# Design review: a minibinder for nucleoid-associated protein sync_0026

The target was nucleoid-associated protein sync_0026 from Synechococcus sp.

Target sequence: MAGFGLPNFGQLTEAFRKAQQIQQDAQKLQEELDAMEIEGNSEDGRASIWLSGNQQPLRVRLDPSLLSEGQEATEAATLAALQSAYERSTGTMKERMEELTGGLNLNLPGMGG

Starting binder sequence: SSEIVRLLKEYESKIKDKEEKRAFKKFAKKFERILEELEAAGGFLRMVGDRIMAAIKKEVEALLASD

Backbone model:
Amino acid sequence: MAGFGLPNFGQLTEAFRKAQQIQQDAQKLQEELDAMEIEGNSEDGRASIWLSGNQQPLRVRLDPSLLSEGQEATEAATLAALQSAYERSTGTMKERMEELTGGLNLNLPGMGG
Amino acid sequence: SSEIVRLLKEYESKIKDKEEKRAFKKFAKKFERILEELEAAGGFLRMVGDRIMAAIKKEVEALLASD
Repeated sequence: MAGFGLPNFGQLTEAFRKAQQIQQDAQKLQEELDAMEIEGNSEDGRASIWLSGNQQPLRVRLDPSLLSEGQEATEAATLAALQSAYERSTGTMKERMEELTGGLNLNLPGMGG
Repeated sequence: SSEIVRLLKEYESKIKDKEEKRAFKKFAKKFERILEELEAAGGFLRMVGDRIMAAIKKEVEALLASD
């Protein structure tokens, strides 16, 4: 089997070096995401839910006037607040992932873009 | 990740130059450690690791296929 002089070995080495660097940066970013508190709200603001940047549930707040409207209204508002918080937390995480992995210029056929 | 390790060993066996083979073995050993760390991660770190592993797997497959 011809060895082919390893023309891509240097590229593979550089790709691994970049991957290691990105892993280290990702570790710091995960700590930052864990420390975030991202608020989601129902449309009228009477239900609020906080998630971390890593989507850990942190806190819920329901306005007493919402509870007075009954179970269905309360459940709907709570779900809306959760969807709001989840969307915002997901967006934050996705944005930071794209910033981080944009440095994965690995010169790969499927990745080089 | 064991698939990537297997592919790396296959590529190593094709290296004829003694010094280049030794250098590649050293590199591959470091990479195995990185793979272990990526596989042990959860949450955001696991998502990043999955992207890194996919990119590197494609690079190794290209090396093996396109000689």

The effect of each mutation was inferred from a predicted complex, so structures and outcomes alike were computed rather than measured.

## 1. Val48Tyr

Val48Tyr, in the binder's third helix, weakened the modelled interaction relative to the starting design. Valine had nestled against target Ala26, Met97 and Leu100, whereas the tyrosine variant could not be placed on the target with confidence. The large ring probably did not fit this hydrophobic space. The starting design remained the template, the best design so far and the basis for the next comparison.

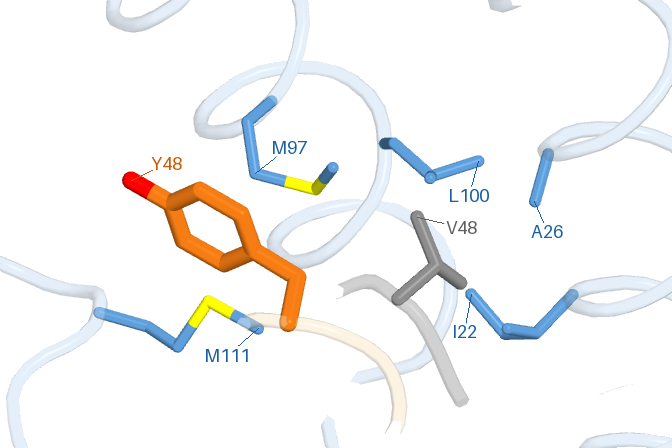
Val48Tyr near target Ala26, Met97 and Leu100, with the old side chain in gray, the new one in orange and target residues in blue. Only one of the repeated predictions is pictured each time, with dashes for its possible hydrogen bonds; the discussion ignores those that don't recur across predictions.

## 2. Arg51Lys

Arg51Lys, also in helix 3, left predicted binding about the same and was not kept. Arginine had rested on target Met97 and formed a hydrogen bond to Thr101. Lysine lay against both without that bond, suggesting that a long side chain covering this patch was sufficient.

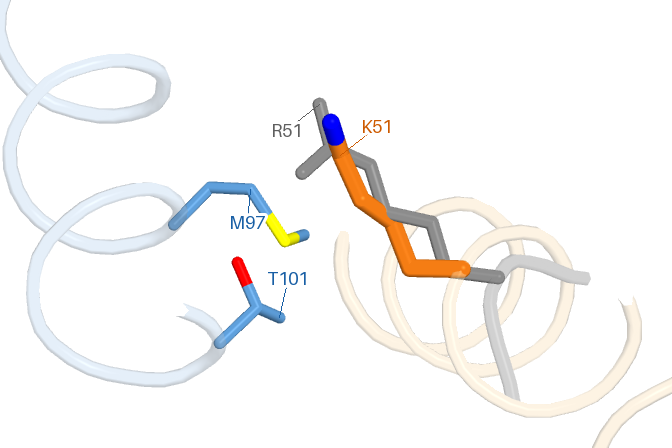
Arg51Lys beside target Met97 and Thr101.

## 3. Met47Trp

The helix 3 mutation Met47Trp was predicted to be harmless but no help, so the template stood. The larger side chain stayed on target Met97 and exchanged Met93 for Thr101. Binder Phe44 and Val48 lost some packing while helix 2 gained some, and these shifts may have cancelled out.

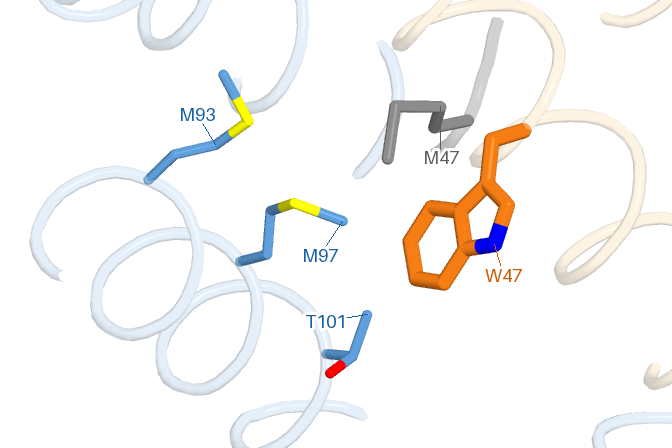
Met47Trp with target Met93, Met97 and Thr101.

## 4. Ile56Leu

Ile56Leu, in helix 3, produced a far better predicted binder and became the template. Isoleucine had touched target Phe16; leucine instead reached Ala15, Ala19 and Leu106. The two are equal in size, but leucine branches farther from the backbone, which may have suited the shallow alanine surface, and it generally favors helices more. Nearby contacts also shifted, and binder Glu20 gained a hydrogen bond to the backbone of target Asn8.

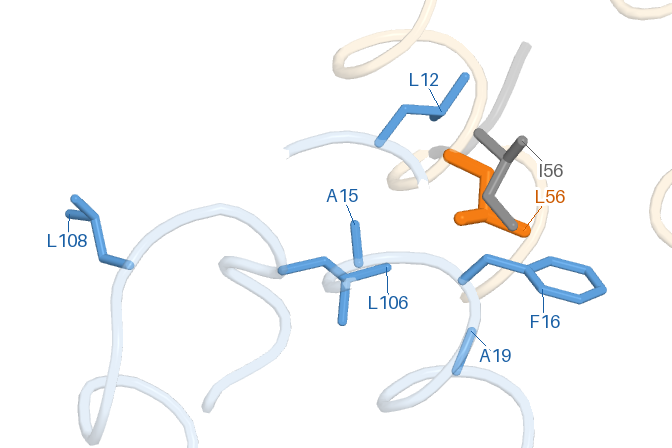
Ile56Leu among target Ala15, Phe16, Ala19 and Leu106.

## 5. Leu38Gln

With Leu38Gln in helix 2, the binder was predicted to bind worse, and the mutation was dropped. Leucine had leaned on target Gln23, but glutamine found no stable partner. Although Gln23 has a polar tip, its methylene groups can support hydrophobic packing, which leucine probably supplied better.

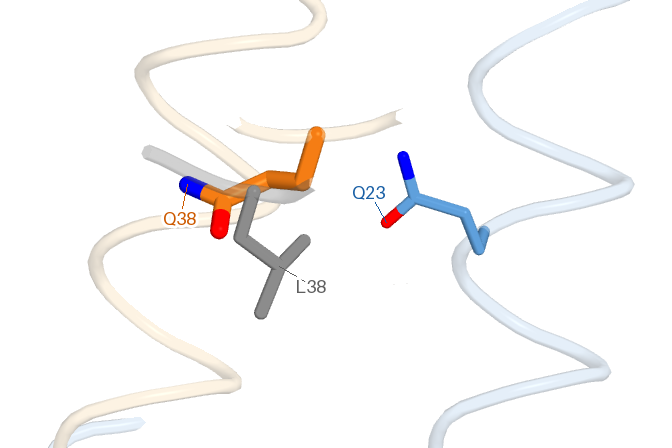
Leu38Gln next to target Gln23.

## 6. Arg51Lys

Arg51Lys, now on the template carrying Leu56, again made little difference to predicted binding and was set aside. Lysine preserved the packing against target Met97 and Thr101 but lost the hydrogen bond to Thr101. That bond therefore appeared dispensable in both backgrounds.

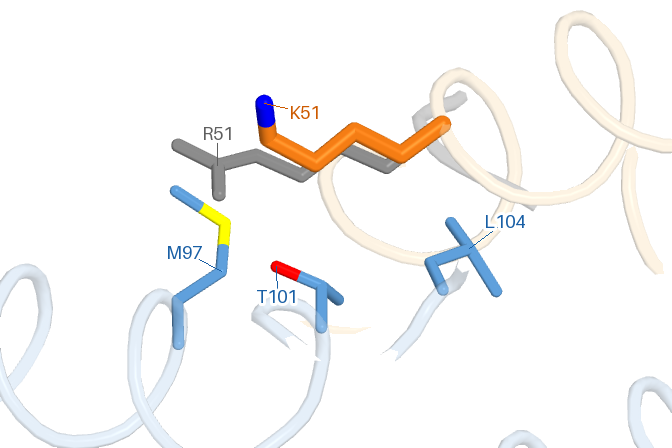
Arg51Lys with target Met97, Thr101 and Leu104.

## 7. Ile34Phe

The modelled interaction grew stronger with Ile34Phe in helix 2, which joined Leu56 in the template. Isoleucine had reached only target Phe16, while phenylalanine also covered Ala19, Gln20 and Gln23. The broad ring plausibly helped by spanning successive turns of the target helix. The gain came despite the loss of binder Glu20's hydrogen bond to target Asn8.

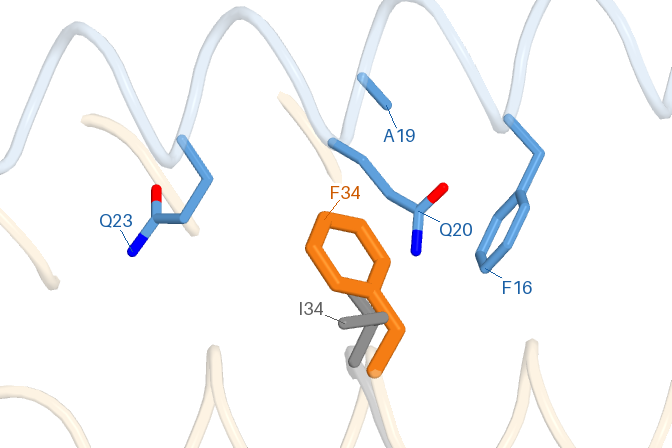
Ile34Phe alongside target Phe16, Ala19, Gln20 and Gln23.

## 8. Leu45Gln

Leu45Gln, early in helix 3, gave an equally good predicted binder and was not adopted. Glutamine gave up leucine's contact with target Ala26, kept Gln27 and Gln30, and added a backbone hydrogen bond to Gln30. Unlike at position 38, it stayed engaged, perhaps explaining why a polar residue was tolerated here.

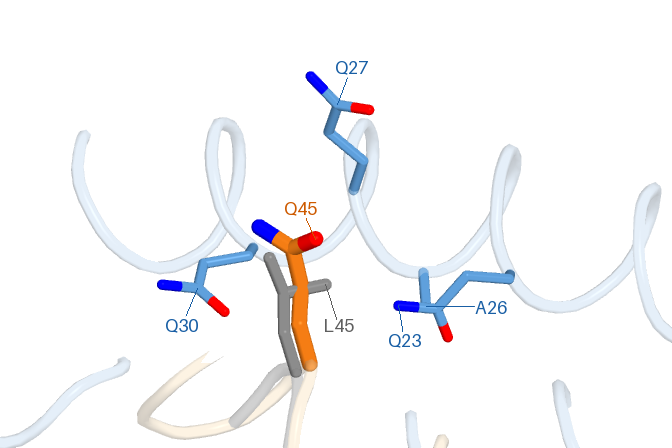
Leu45Gln near target Ala26, Gln27 and Gln30.

## 9. Phe44Leu

Predicted binding held steady with Phe44Leu in helix 3, and the template kept phenylalanine. Leucine retained target Leu29, Gln30 and Met97 but no longer reached Ala26, Leu33 or Met93. A smaller hydrophobic residue apparently sufficed, so the ring's wide reach did not make it essential.

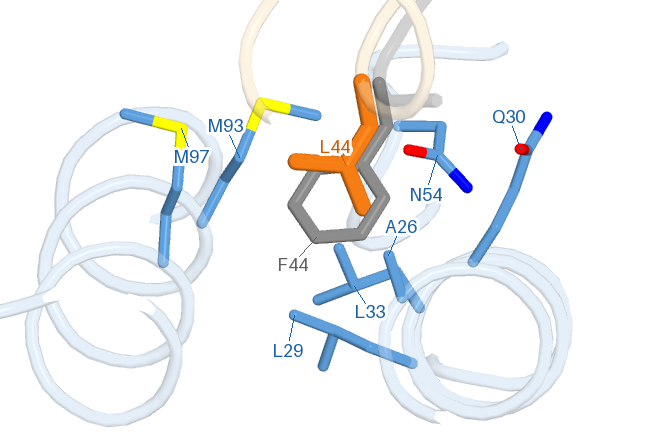
Phe44Leu among target Ala26, Leu29, Gln30, Leu33, Met93 and Met97.

## 10. Lys30Arg

Lys30Arg, in helix 2, was predicted to be neutral and was not carried forward. Both side chains lay against target Phe16, consistent with their shared long, positively charged character. New contacts between binder Glu20 and target Phe4 and Gly5 brought no evident benefit.

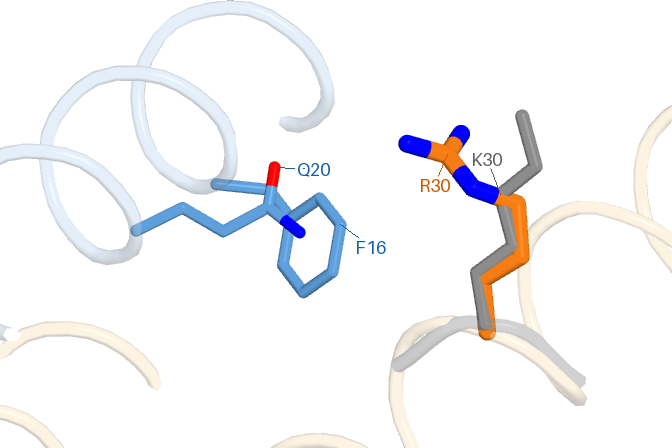
Lys30Arg beside target Phe16 and Gln20.

## 11. Ser66Asn

By the model, Ser66Asn at the end of helix 3 left the design about as likely to bind, and serine stayed. Its hydrogen bond to target Asn8 disappeared in the variant, with no lasting contact to replace it. A bond between a helix end and a target loop may have been too exposed to contribute much.

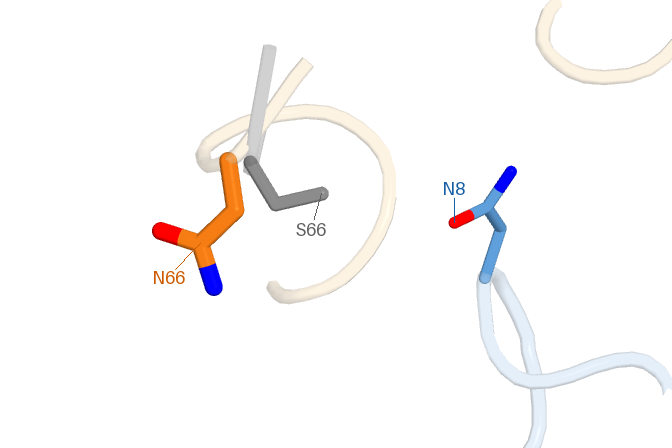
Ser66Asn near target Asn8.

## 12. Phe31Leu

Phe31Leu, in helix 2, scarcely altered the strength of the modelled interaction and was not retained. Leucine lost contact with target Leu12 but still met Phe16. Hydrophobic contact with that ring seemed adequate without an aromatic partner at this position.

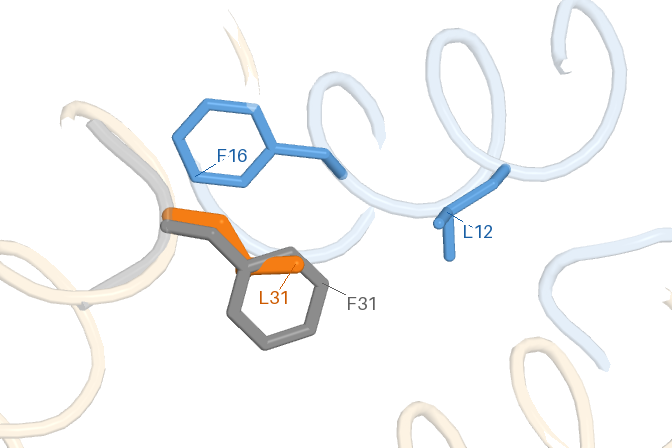
Phe31Leu with target Leu12 and Phe16.

## 13. Leu63Ala

Leu63Ala, late in helix 3, was predicted to be helpful and entered the template alongside Phe34 and Leu56. Leucine had pressed against target Asn8 and Leu12, whereas alanine only grazed Asn8. Meanwhile, binder Tyr11 gained a hydrogen bond to the backbone of target Phe9, and binder Ala23 came into contact with the same residue. Removing bulk may have let this end of the target helix settle more favorably.

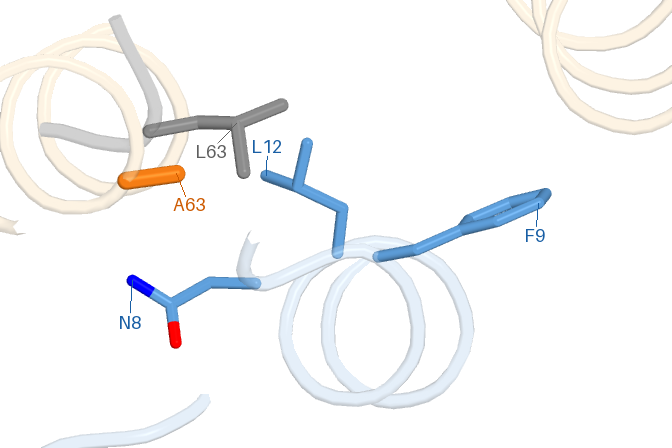
Leu63Ala near target Asn8, Phe9 and Leu12.

## 14. Glu20Asp

The Glu20Asp variant, altered in helix 2, was predicted to bind about as well as the template and did not replace it. Glutamate had touched target Leu6 and Phe9, while the shorter aspartate met Phe4. The target's N-terminal segment may accommodate several similarly favorable arrangements.

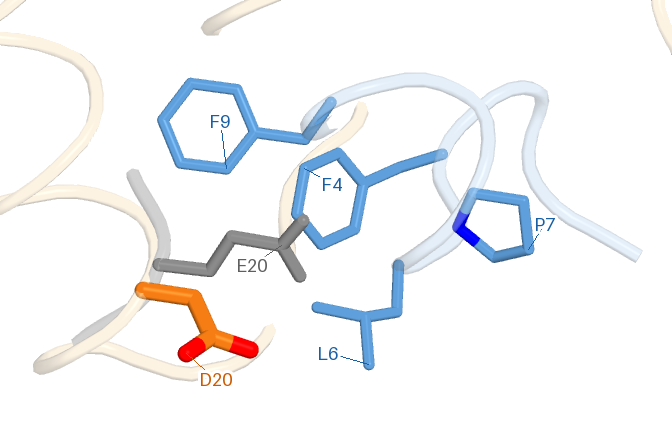
Glu20Asp with target Phe4, Leu6 and Phe9.

## 15. Glu59Ala

Glu59Ala, in helix 3, had no appreciable effect on predicted binding, leaving the template unchanged. Alanine kept target Leu106, lost Ala15 and picked up Asn107. Neither glutamate's charge nor its length appeared necessary beside this target loop.

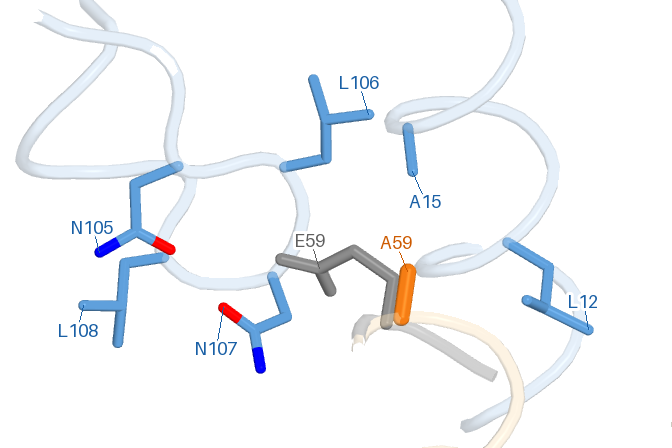
Glu59Ala near target Ala15, Leu106 and Asn107.

## 16. Gly42Thr

Gly42Thr, in the loop between binder helices 2 and 3, was predicted to be harmless and was not kept. Neither residue made a consistent contact with the target. The loop apparently had room for a side chain, but threonine added nothing to the interface.

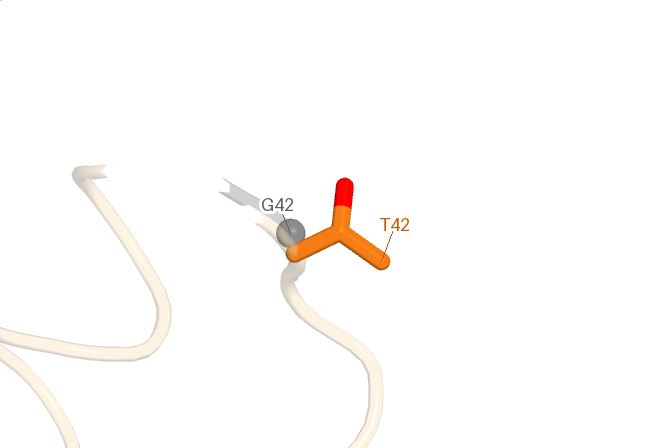
Gly42Thr in the binder loop, with no target residue close enough to be drawn.

## 17. Glu59Ile

Glu59Ile, in helix 3, made neither a better nor a poorer predicted binder, so glutamate remained. Isoleucine kept target Ala15 and Leu106 and added Leu108, but binder Ala55 and Leu56 both lost touch with Leu106. Together with the alanine variant, this suggested a permissive position where added hydrophobic bulk merely redistributed packing.

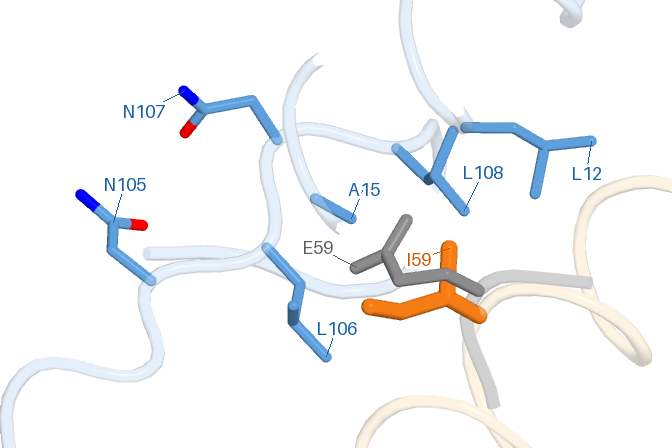
Glu59Ile beside target Ala15, Leu106 and Leu108.

## 18. Lys30Phe

The modelled interaction was about as strong with Lys30Phe in helix 2, and the template stood. Like lysine and arginine, phenylalanine contacted only target Phe16. Pairing two rings offered no evident advantage here, perhaps because the new ring did not extend along the target helix as binder Phe34 did.

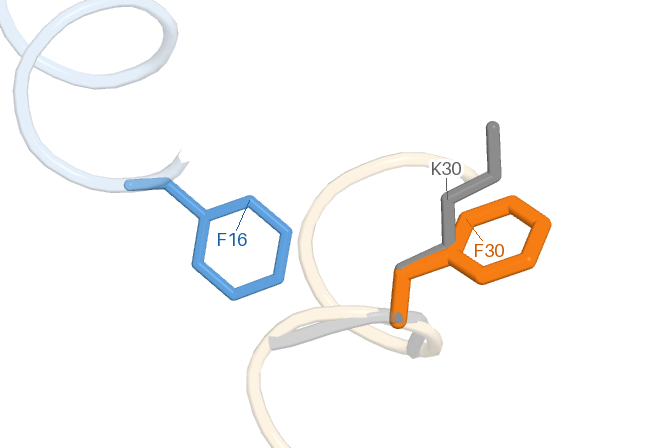
Lys30Phe next to target Phe16.

## The best design and what the target wants

The best design carried Ile34Phe + Ile56Leu + Leu63Ala. It was predicted to bind far better than the starting design, and its interface was modelled with confidence.

Final binder sequence: SSEIVRLLKEYESKIKDKEEKRAFKKFAKKFERFLEELEAAGGFLRMVGDRIMAALKKEVEAALASD

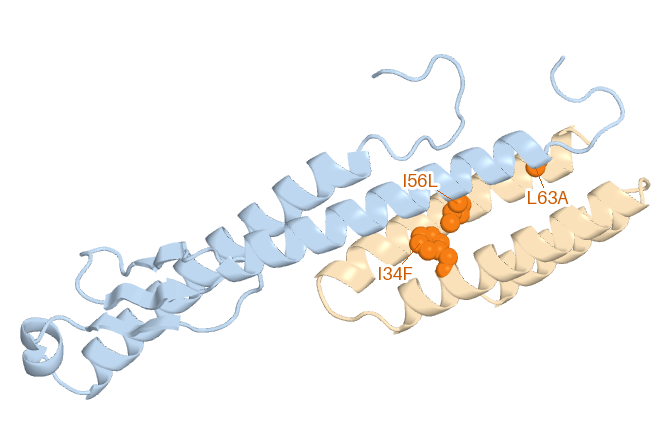
The whole final complex, with the target in pale blue, the binder in pale orange and the side chains from Ile34Phe + Ile56Leu + Leu63Ala as orange spheres.

The predictions favored a closely fitted hydrophobic face on binder helices 2 and 3. Leucine at position 56, against target Ala19 and Leu106, gave the largest gain. Phenylalanine was preferred at 34, spanning target Phe16 to Gln23, and a small residue at 63, near target Asn8. The compact Val48 and the nonpolar Leu38 were worth preserving: the changes to avoid were a bulky ring at 48 and a polar side chain at 38, though each warning rests on a single substitution.

Binder Phe24, Phe27, Ile52 and Val60 also lined the interface, but were never varied, so their importance was suggested by contacts alone. Positions 31 and 44 accepted leucine as well as phenylalanine, 47 accepted tryptophan, 45 glutamine and 51 lysine, each tested singly. The substitutions tried at 20, 30, 42, 59 and 66 made little difference. Overall, the predictions favored matching side-chain shape to the target surface from Phe9 to Gln23 over simply adding bulk or preserving individual hydrogen bonds.